The target is glutaredoxin.

Target sequence: MSDTTPTVTIYSTNWCAFCNTEKQWMDKLGVKYISKNVEEDAGAQKELMEKLGGNFQGVPVTDIGGEIILGFDRMKLQNALKKNDLIPQAV

Starting minibinder sequence: SMIVNLGRAIKKVMAERGLTKLAVRVDEKTQIITVYRIKDGKLYQLEANQAFGVKFEDDIRLIAKNFVDLAQKRIAKQDNQ

The predicted pose of the binder on its target:
Amino acid sequence: MSDTTPTVTIYSTNWCAFCNTEKQWMDKLGVKYISKNVEEDAGAQKELMEKLGGNFQGVPVTDIGGEIILGFDRMKLQNALKKNDLIPQAV
Amino acid sequence: SMIVNLGRAIKKVMAERGLTKLAVRVDEKTQIITVYRIKDGKLYQLEANQAFGVKFEDDIRLIAKNFVDLAQKRIAKQDNQ
Repeated sequence: MSDTTPTVTIYSTNWCAFCNTEKQWMDKLGVKYISKNVEEDAGAQKELMEKLGGNFQGVPVTDIGGEIILGFDRMKLQNALKKNDLIPQAV
Repeated sequence: SMIVNLGRAIKKVMAERGLTKLAVRVDEKTQIITVYRIKDGKLYQLEANQAFGVKFEDDIRLIAKNFVDLAQKRIAKQDNQ
């Protein structure tokens, strides 16, 4: 069967405290995500710039099911995760 | 302000760990937090992060720990090169 599950992509760098905090927060929620390093991966950098229309202001940038969220904005991130049914249910 | 409170939390973690050769600056205009290494009386930038769109009151301690963890890791890497 086709996999139509929305994805979570976190665009980050190696030396980003807010990025690490976002990943730790998502790990705590049990959310699966793809982390792309825009300093080391030119393809990821190009991909991010296309999503931002050339207006890059820093990391993290998170793509949740096509919604682009700038920075570690926990309320926007949680709302997007809920809209996409990406928060696993607790025991 | 949230960015000023984060700067204070970072300084507190530095003090708790006895790290006297780190400094942090907060620029409220740009919303940039910059962490420096102090070496031979000079400041060397380790990291600069812009807190755009960030809402982090509930996580301020975790964020502060991550800033200091990264600074220490980067110094260790520099000293091993």

All structures and binding effects described here are computed predictions, and none is an experimental measurement.

The first variant, N66Y, is predicted to weaken binding greatly compared with the starting design. N66, in the binder's second helix, rests against target A17 and hydrogen bonds to target T21 and Q24. With tyrosine there, the binder cannot be placed reliably on the target, so there are no new contacts to examine. The ring is probably too large for a space that suits a short amide. The starting design remains the current lead.

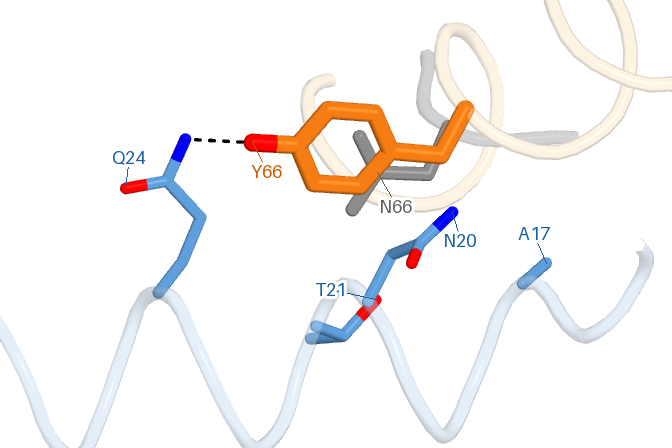
N66Y beside target A17, N20, T21 and Q24, with the old side chain in gray, the new one in orange and target residues in blue. Each close-up shows one of several predicted models, with close polar atoms joined by dashes; a bond that most other predictions lack is treated as absent in the text.

F52M scores above the current lead. In this binder loop, phenylalanine lies against target Q57, G58, L70 and G71, whereas methionine settles on just L70 and G71. A flexible, nonpolar chain may follow this surface more comfortably than a rigid ring, even though it touches less of the target. F52M is carried forward.

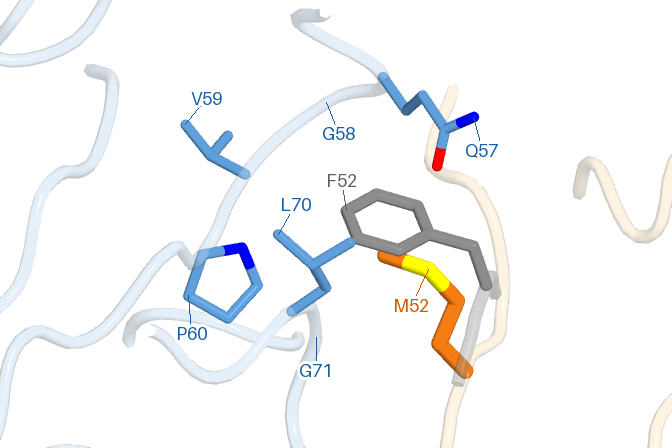
F52M with target Q57, G58, V59, P60, L70 and G71.

I63F brings a large predicted loss. Binder I63 extends from the second helix to meet F18 and T21 on a target helix, and the phenylalanine variant has no dependable bound arrangement. Both side chains are hydrophobic, which suggests that the trouble is the size or shape of the ring.

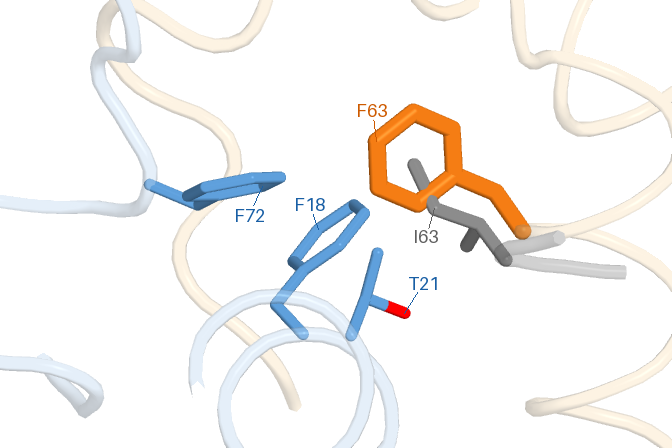
I63F near target F18, T21 and F72.

K73V is expected to leave affinity about the same. Lysine at this position in the binder's second helix touches target W15, and so does valine. The contact seems to need only some hydrocarbon beside the indole ring, with little role for the charge. The edit is not kept.

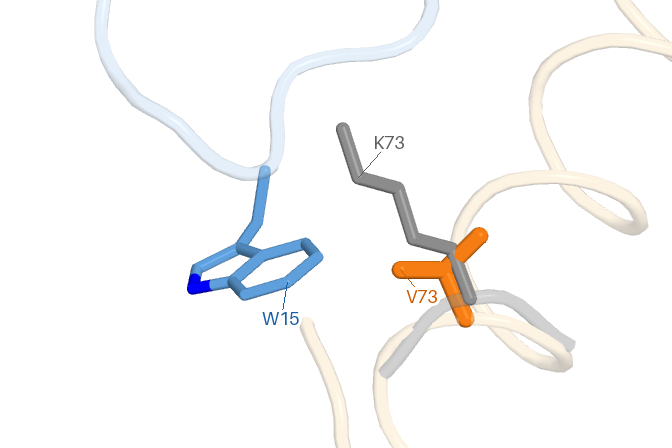
K73V next to target W15.

R74V, at the next binder position, is predicted to weaken binding. Arginine and valine both contact target W15, so the contacts alone do not explain the loss. One possibility is that arginine's long chain and flat, charged tip cover an aromatic ring better than a short, branched side chain can. The binder keeps R74.

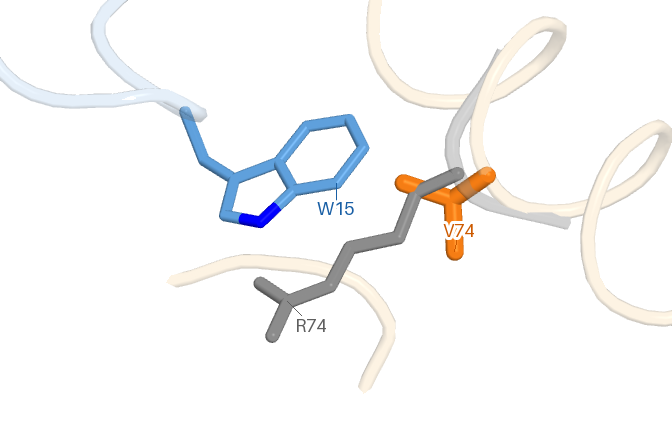
The binder edit R74V alongside target W15.

M52Q scores below the current lead. Methionine in the binder loop sits against target L70 and G71, while glutamine only grazes them. The side chains are similar in length and flexibility, so the likely cause is the polar amide, which is a poorer partner for a leucine than methionine's thioether.

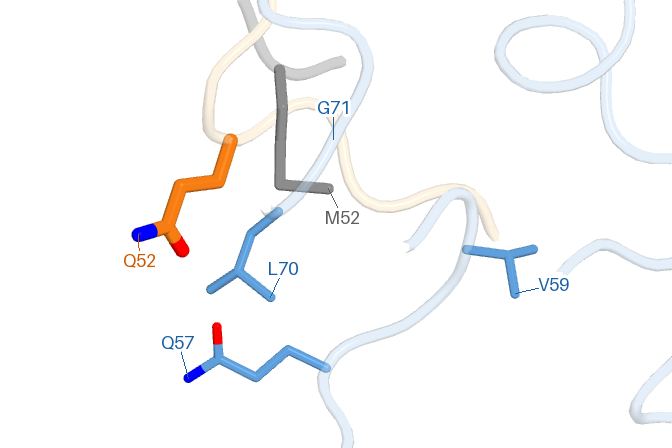
M52Q with target Q57, V59, L70 and G71.

D59P is expected to reduce affinity. D59, in a binder loop, forms a salt bridge with target R74, and proline makes no lasting contact with the target. Binder D58 now touches that arginine, while binder L62 loses its contact with target T21. Removal of the charge pair is a plausible cause, though proline's restricted backbone may also shift the nearby helix.

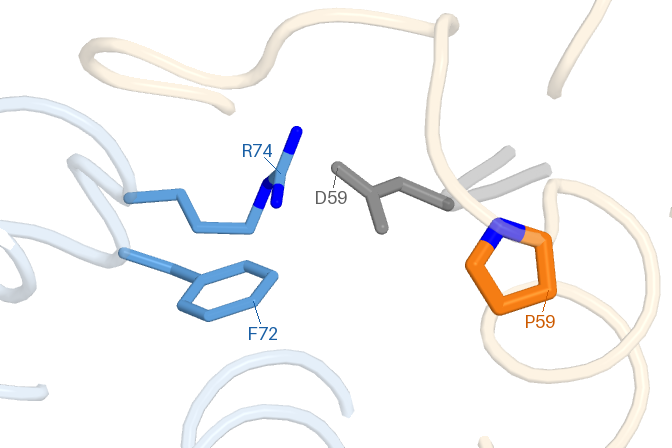
D59P near target F72 and R74.

N66Y, now made on the design carrying F52M, is again predicted to be very harmful. Binder N66 contacts target A17 and hydrogen bonds to target T21 and Q24, and its replacement once more leaves no trustworthy model of the complex. The change in the loop does not appear to make tyrosine any easier to fit here.

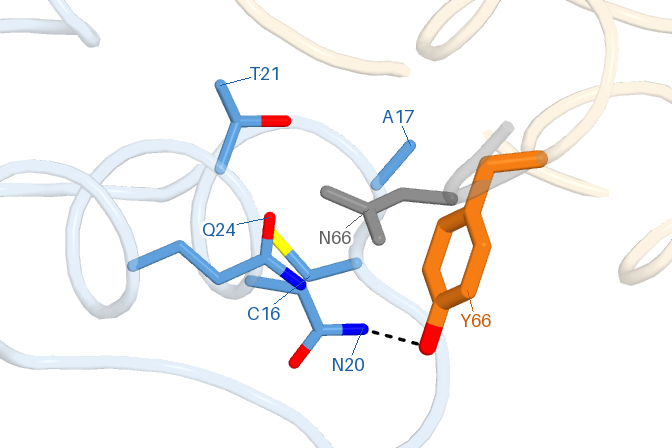
N66Y among target C16, A17, N20, T21 and Q24.

M52K gives a predicted loss. The binder methionine's packing against target L70 and G71 disappears, and lysine finds no stable partner. Together with the glutamine result, this suggests that length and flexibility are not enough, and that the side chain needs a nonpolar end. A charged amine is costly to take out of water unless something pairs with it.

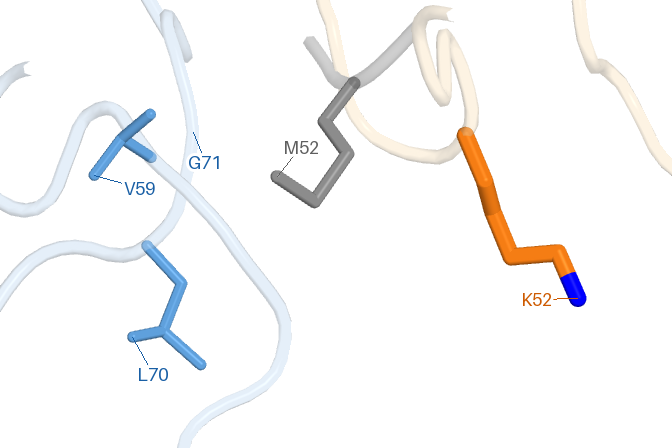
M52K beside target V59, L70 and G71.

N66T scores far below the current lead. Threonine keeps the contact with target A17 and the hydrogen bond to T21, and it also touches target N20, but the bond to target Q24 is gone. A new hydrogen bond from binder N49 to the backbone of target A17 does not make up the difference. Threonine may be too short to reach Q24, and its branch next to the backbone, at the beta carbon, is generally unfavorable in a helix.

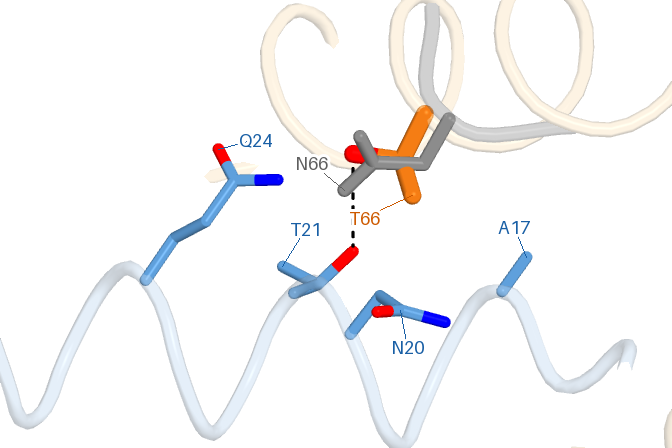
N66T with target A17, N20, T21 and Q24.

L70A in the binder is expected to reduce affinity sharply. This leucine in the second helix lies across target W15, C16 and A17, where a loop runs into a helix. With alanine, the binder's position on the target becomes uncertain. A lone methyl group presumably cannot fill the space, which would remove an important piece of hydrophobic packing.

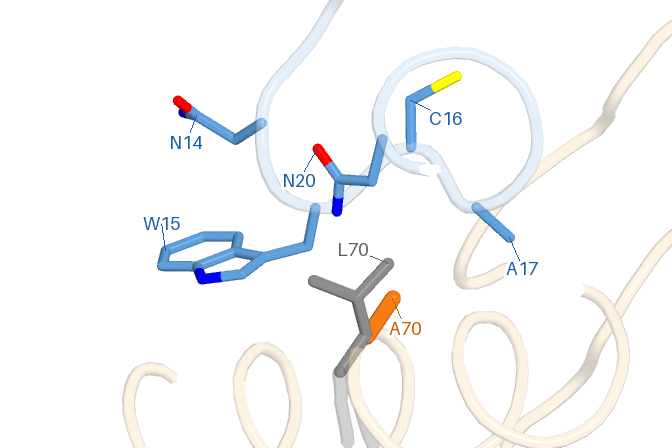
The binder edit L70A near target N14, W15, C16, A17 and N20.

I63E is predicted to be very harmful. The binder isoleucine rests on target F18 and T21, and no convincing complex emerges with glutamate in its place. Burying a carboxylate beside a phenyl ring is likely to be costly. Since phenylalanine also fares badly, the position appears to require both nonpolar character and a suitable size.

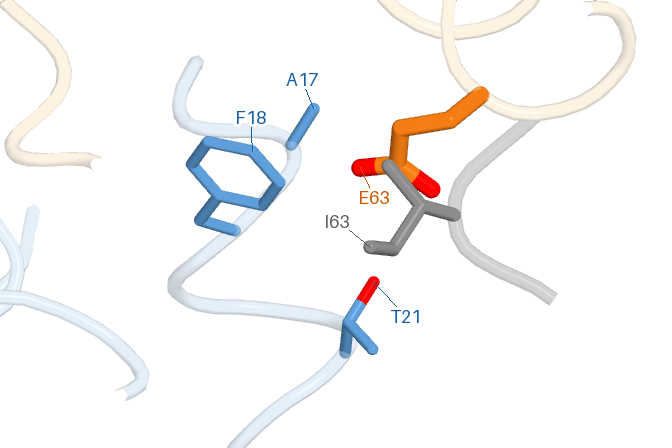
I63E beside target A17, F18 and T21.

L6Y is predicted to weaken binding. L6 reaches target F18 from the binder's first helix, whereas tyrosine holds no consistent contact with the target. The larger, more polar ring probably cannot occupy the leucine's place, so an aromatic residue on the target does not necessarily call for an aromatic partner. The current lead still carries only F52M.

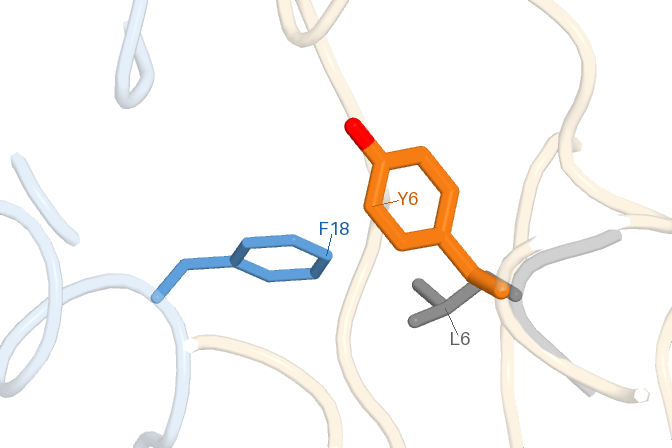
L6Y next to target F18.

Q50K is expected to enhance affinity. Position 50 lies in the binder's third strand, and glutamine and lysine alike only brush target F18 and Q57. The contacts do not account for the gain, which could involve longer-range electrostatics or the binder's own structure. Q50K joins F52M in the current lead.

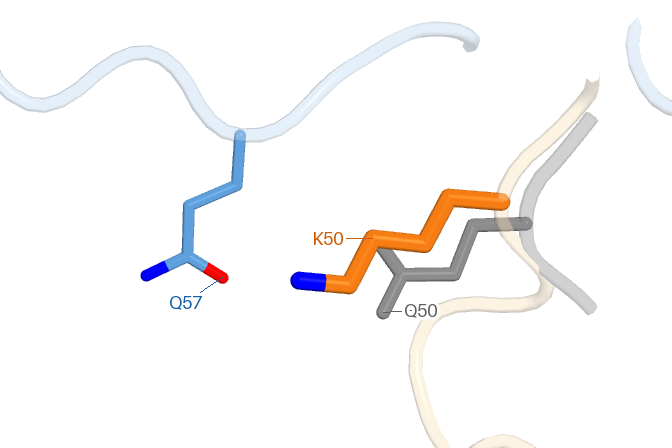
Q50K near target Q57.

L70I in the binder scores about level with the current lead. Isoleucine covers target W15, C16 and A17 as leucine does, and binder F56 picks up a contact with target M75. Set against the alanine result, this suggests that hydrophobic bulk matters more here than the exact branching. Leucine is retained.

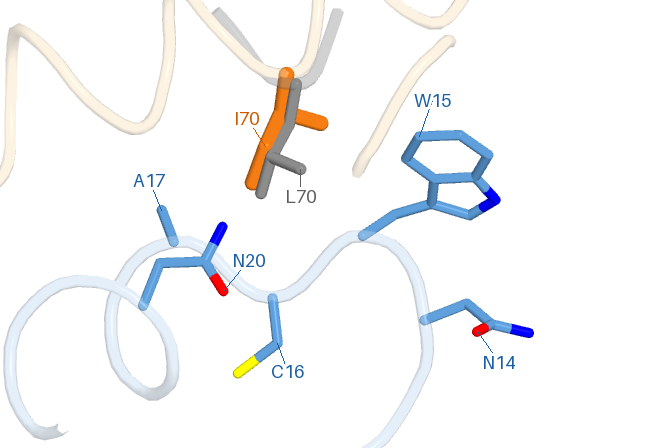
The binder edit L70I with target N14, W15, C16, A17 and N20.

N66S comes with a predicted loss. Serine still touches target A17 and hydrogen bonds to T21, but it lacks the bond to target Q24. Elsewhere, binder N49 gains a hydrogen bond to the backbone of target A17, and binder F56 meets target M75. The missing link to Q24 is again a likely cause. The loss is milder than threonine's on the earlier lead, perhaps because serine is unbranched.

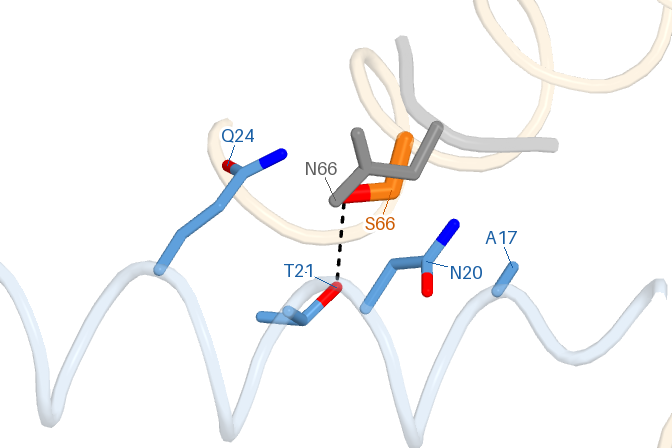
N66S beside target A17, N20, T21 and Q24.

N66I is predicted to weaken binding severely. Isoleucine lies against target A17, N20 and T21, but its side chain cannot form asparagine's hydrogen bonds. Binder D59 loses contact with target F72 and binder L62 with target T21, although binder N49 again bonds to the backbone of target A17. Every replacement tried at position 66 is consistent with a need for a compact polar group that can bridge target T21 and Q24.

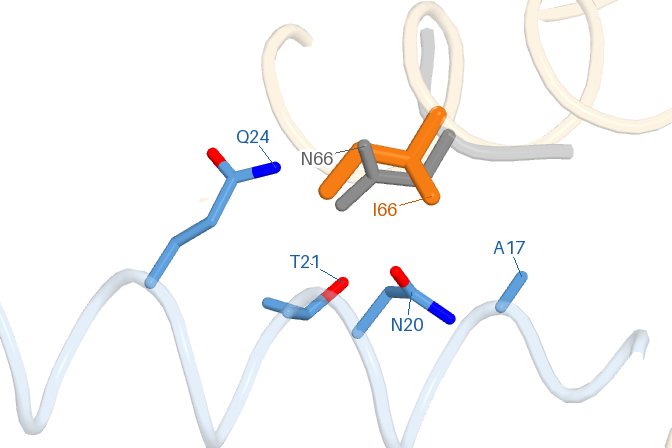
N66I among target A17, N20, T21 and Q24.

F67I scores below the current lead. F67, in the binder's second helix, spans target A17 and F18, while isoleucine reaches only A17. Binder L6 also comes away from target F18, and binder M52 from target Q57, which it touches in the current lead. The ring may therefore both cover F18 and help hold other interface residues in position. The edit is dropped.

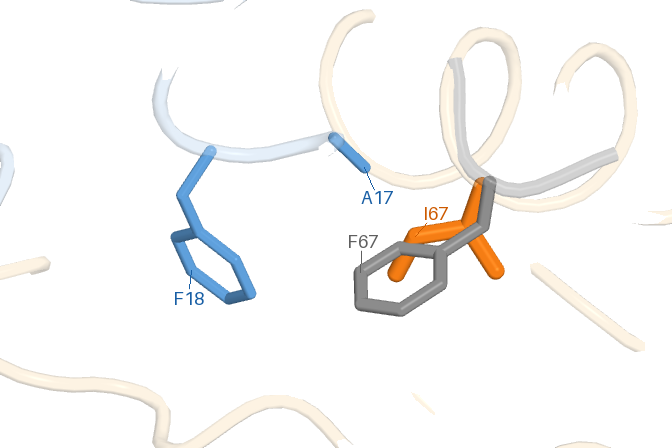
F67I with target A17 and F18.

E47L is predicted to strengthen binding. Glutamate and leucine both contact target W15 from the binder's third strand, but leucine offers the indole a wholly nonpolar surface. Nearby, binder N49 gains hydrogen bonds to the backbone of target W15 and A17, along with a contact with target C16. The gain may come from the better hydrophobic match, from closer seating of the strand, or from both. E47L is kept.

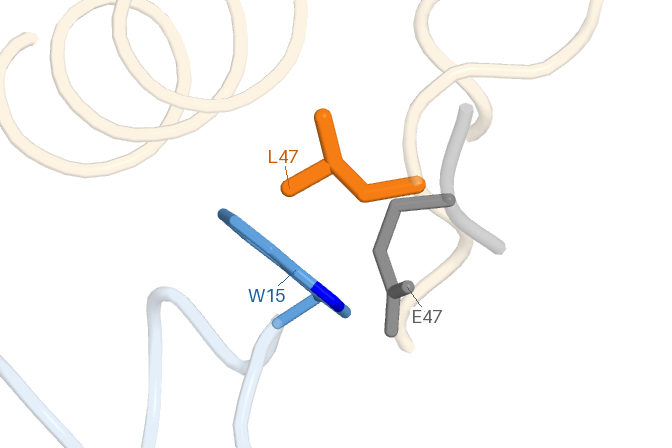
E47L next to target W15.

The best design overall is E47L+Q50K+F52M, which scores far above the starting design and has a confidently predicted interface.

Final sequence: SMIVNLGRAIKKVMAERGLTKLAVRVDEKTQIITVYRIKDGKLYQLLANKAMGVKFEDDIRLIAKNFVDLAQKRIAKQDNQ

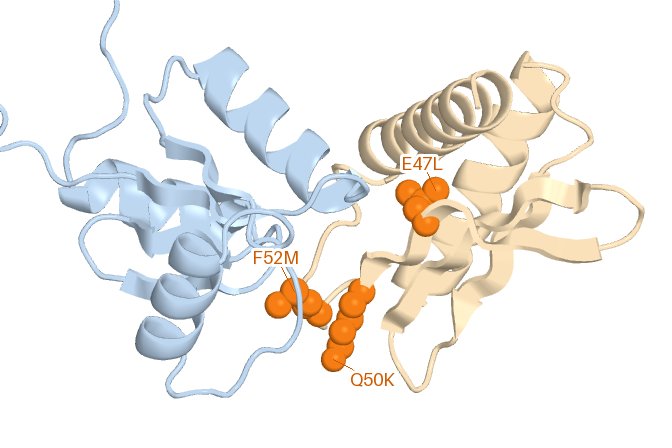
The whole final complex, with the target in pale blue, the binder in pale orange and the side chains changed by E47L+Q50K+F52M as orange spheres.

For this target, the predictions favor a binder that surrounds the stretch from W15 to T21 with well-fitted nonpolar side chains. The binder's second helix carries much of that interface. It does best with isoleucine at 63 against target F18 and T21, phenylalanine at 67 over target A17 and F18, and leucine or isoleucine at 70 across target W15, C16 and A17. Leucines at binder positions 6 and 47 add cover for target F18 and W15, respectively. Beside W15, binder position 74 prefers arginine to valine, while 73 accepts either lysine or valine.

The favored polar contacts are specific. Binder N66 bridges target T21 and Q24 as no tested substitute does, and binder D59 pairs with target R74, joined by binder D58 in the final model. Binder N49 bonds to the target backbone at W15, A17 and F18, although no edit tests it directly. Methionine is the preferred residue among those tried at binder position 52, where it ends up against target Q57, G58, V59, L70 and G71. Lysine is favored over glutamine at binder position 50, for reasons that remain unclear.

On the binder, the predictions argue most strongly against replacing N66, putting a large ring or an acid at 63, and shrinking 70 to alanine. They also disfavor a polar or charged tip at 52, proline at 59, tyrosine at 6 and trading the ring at 67 for isoleucine.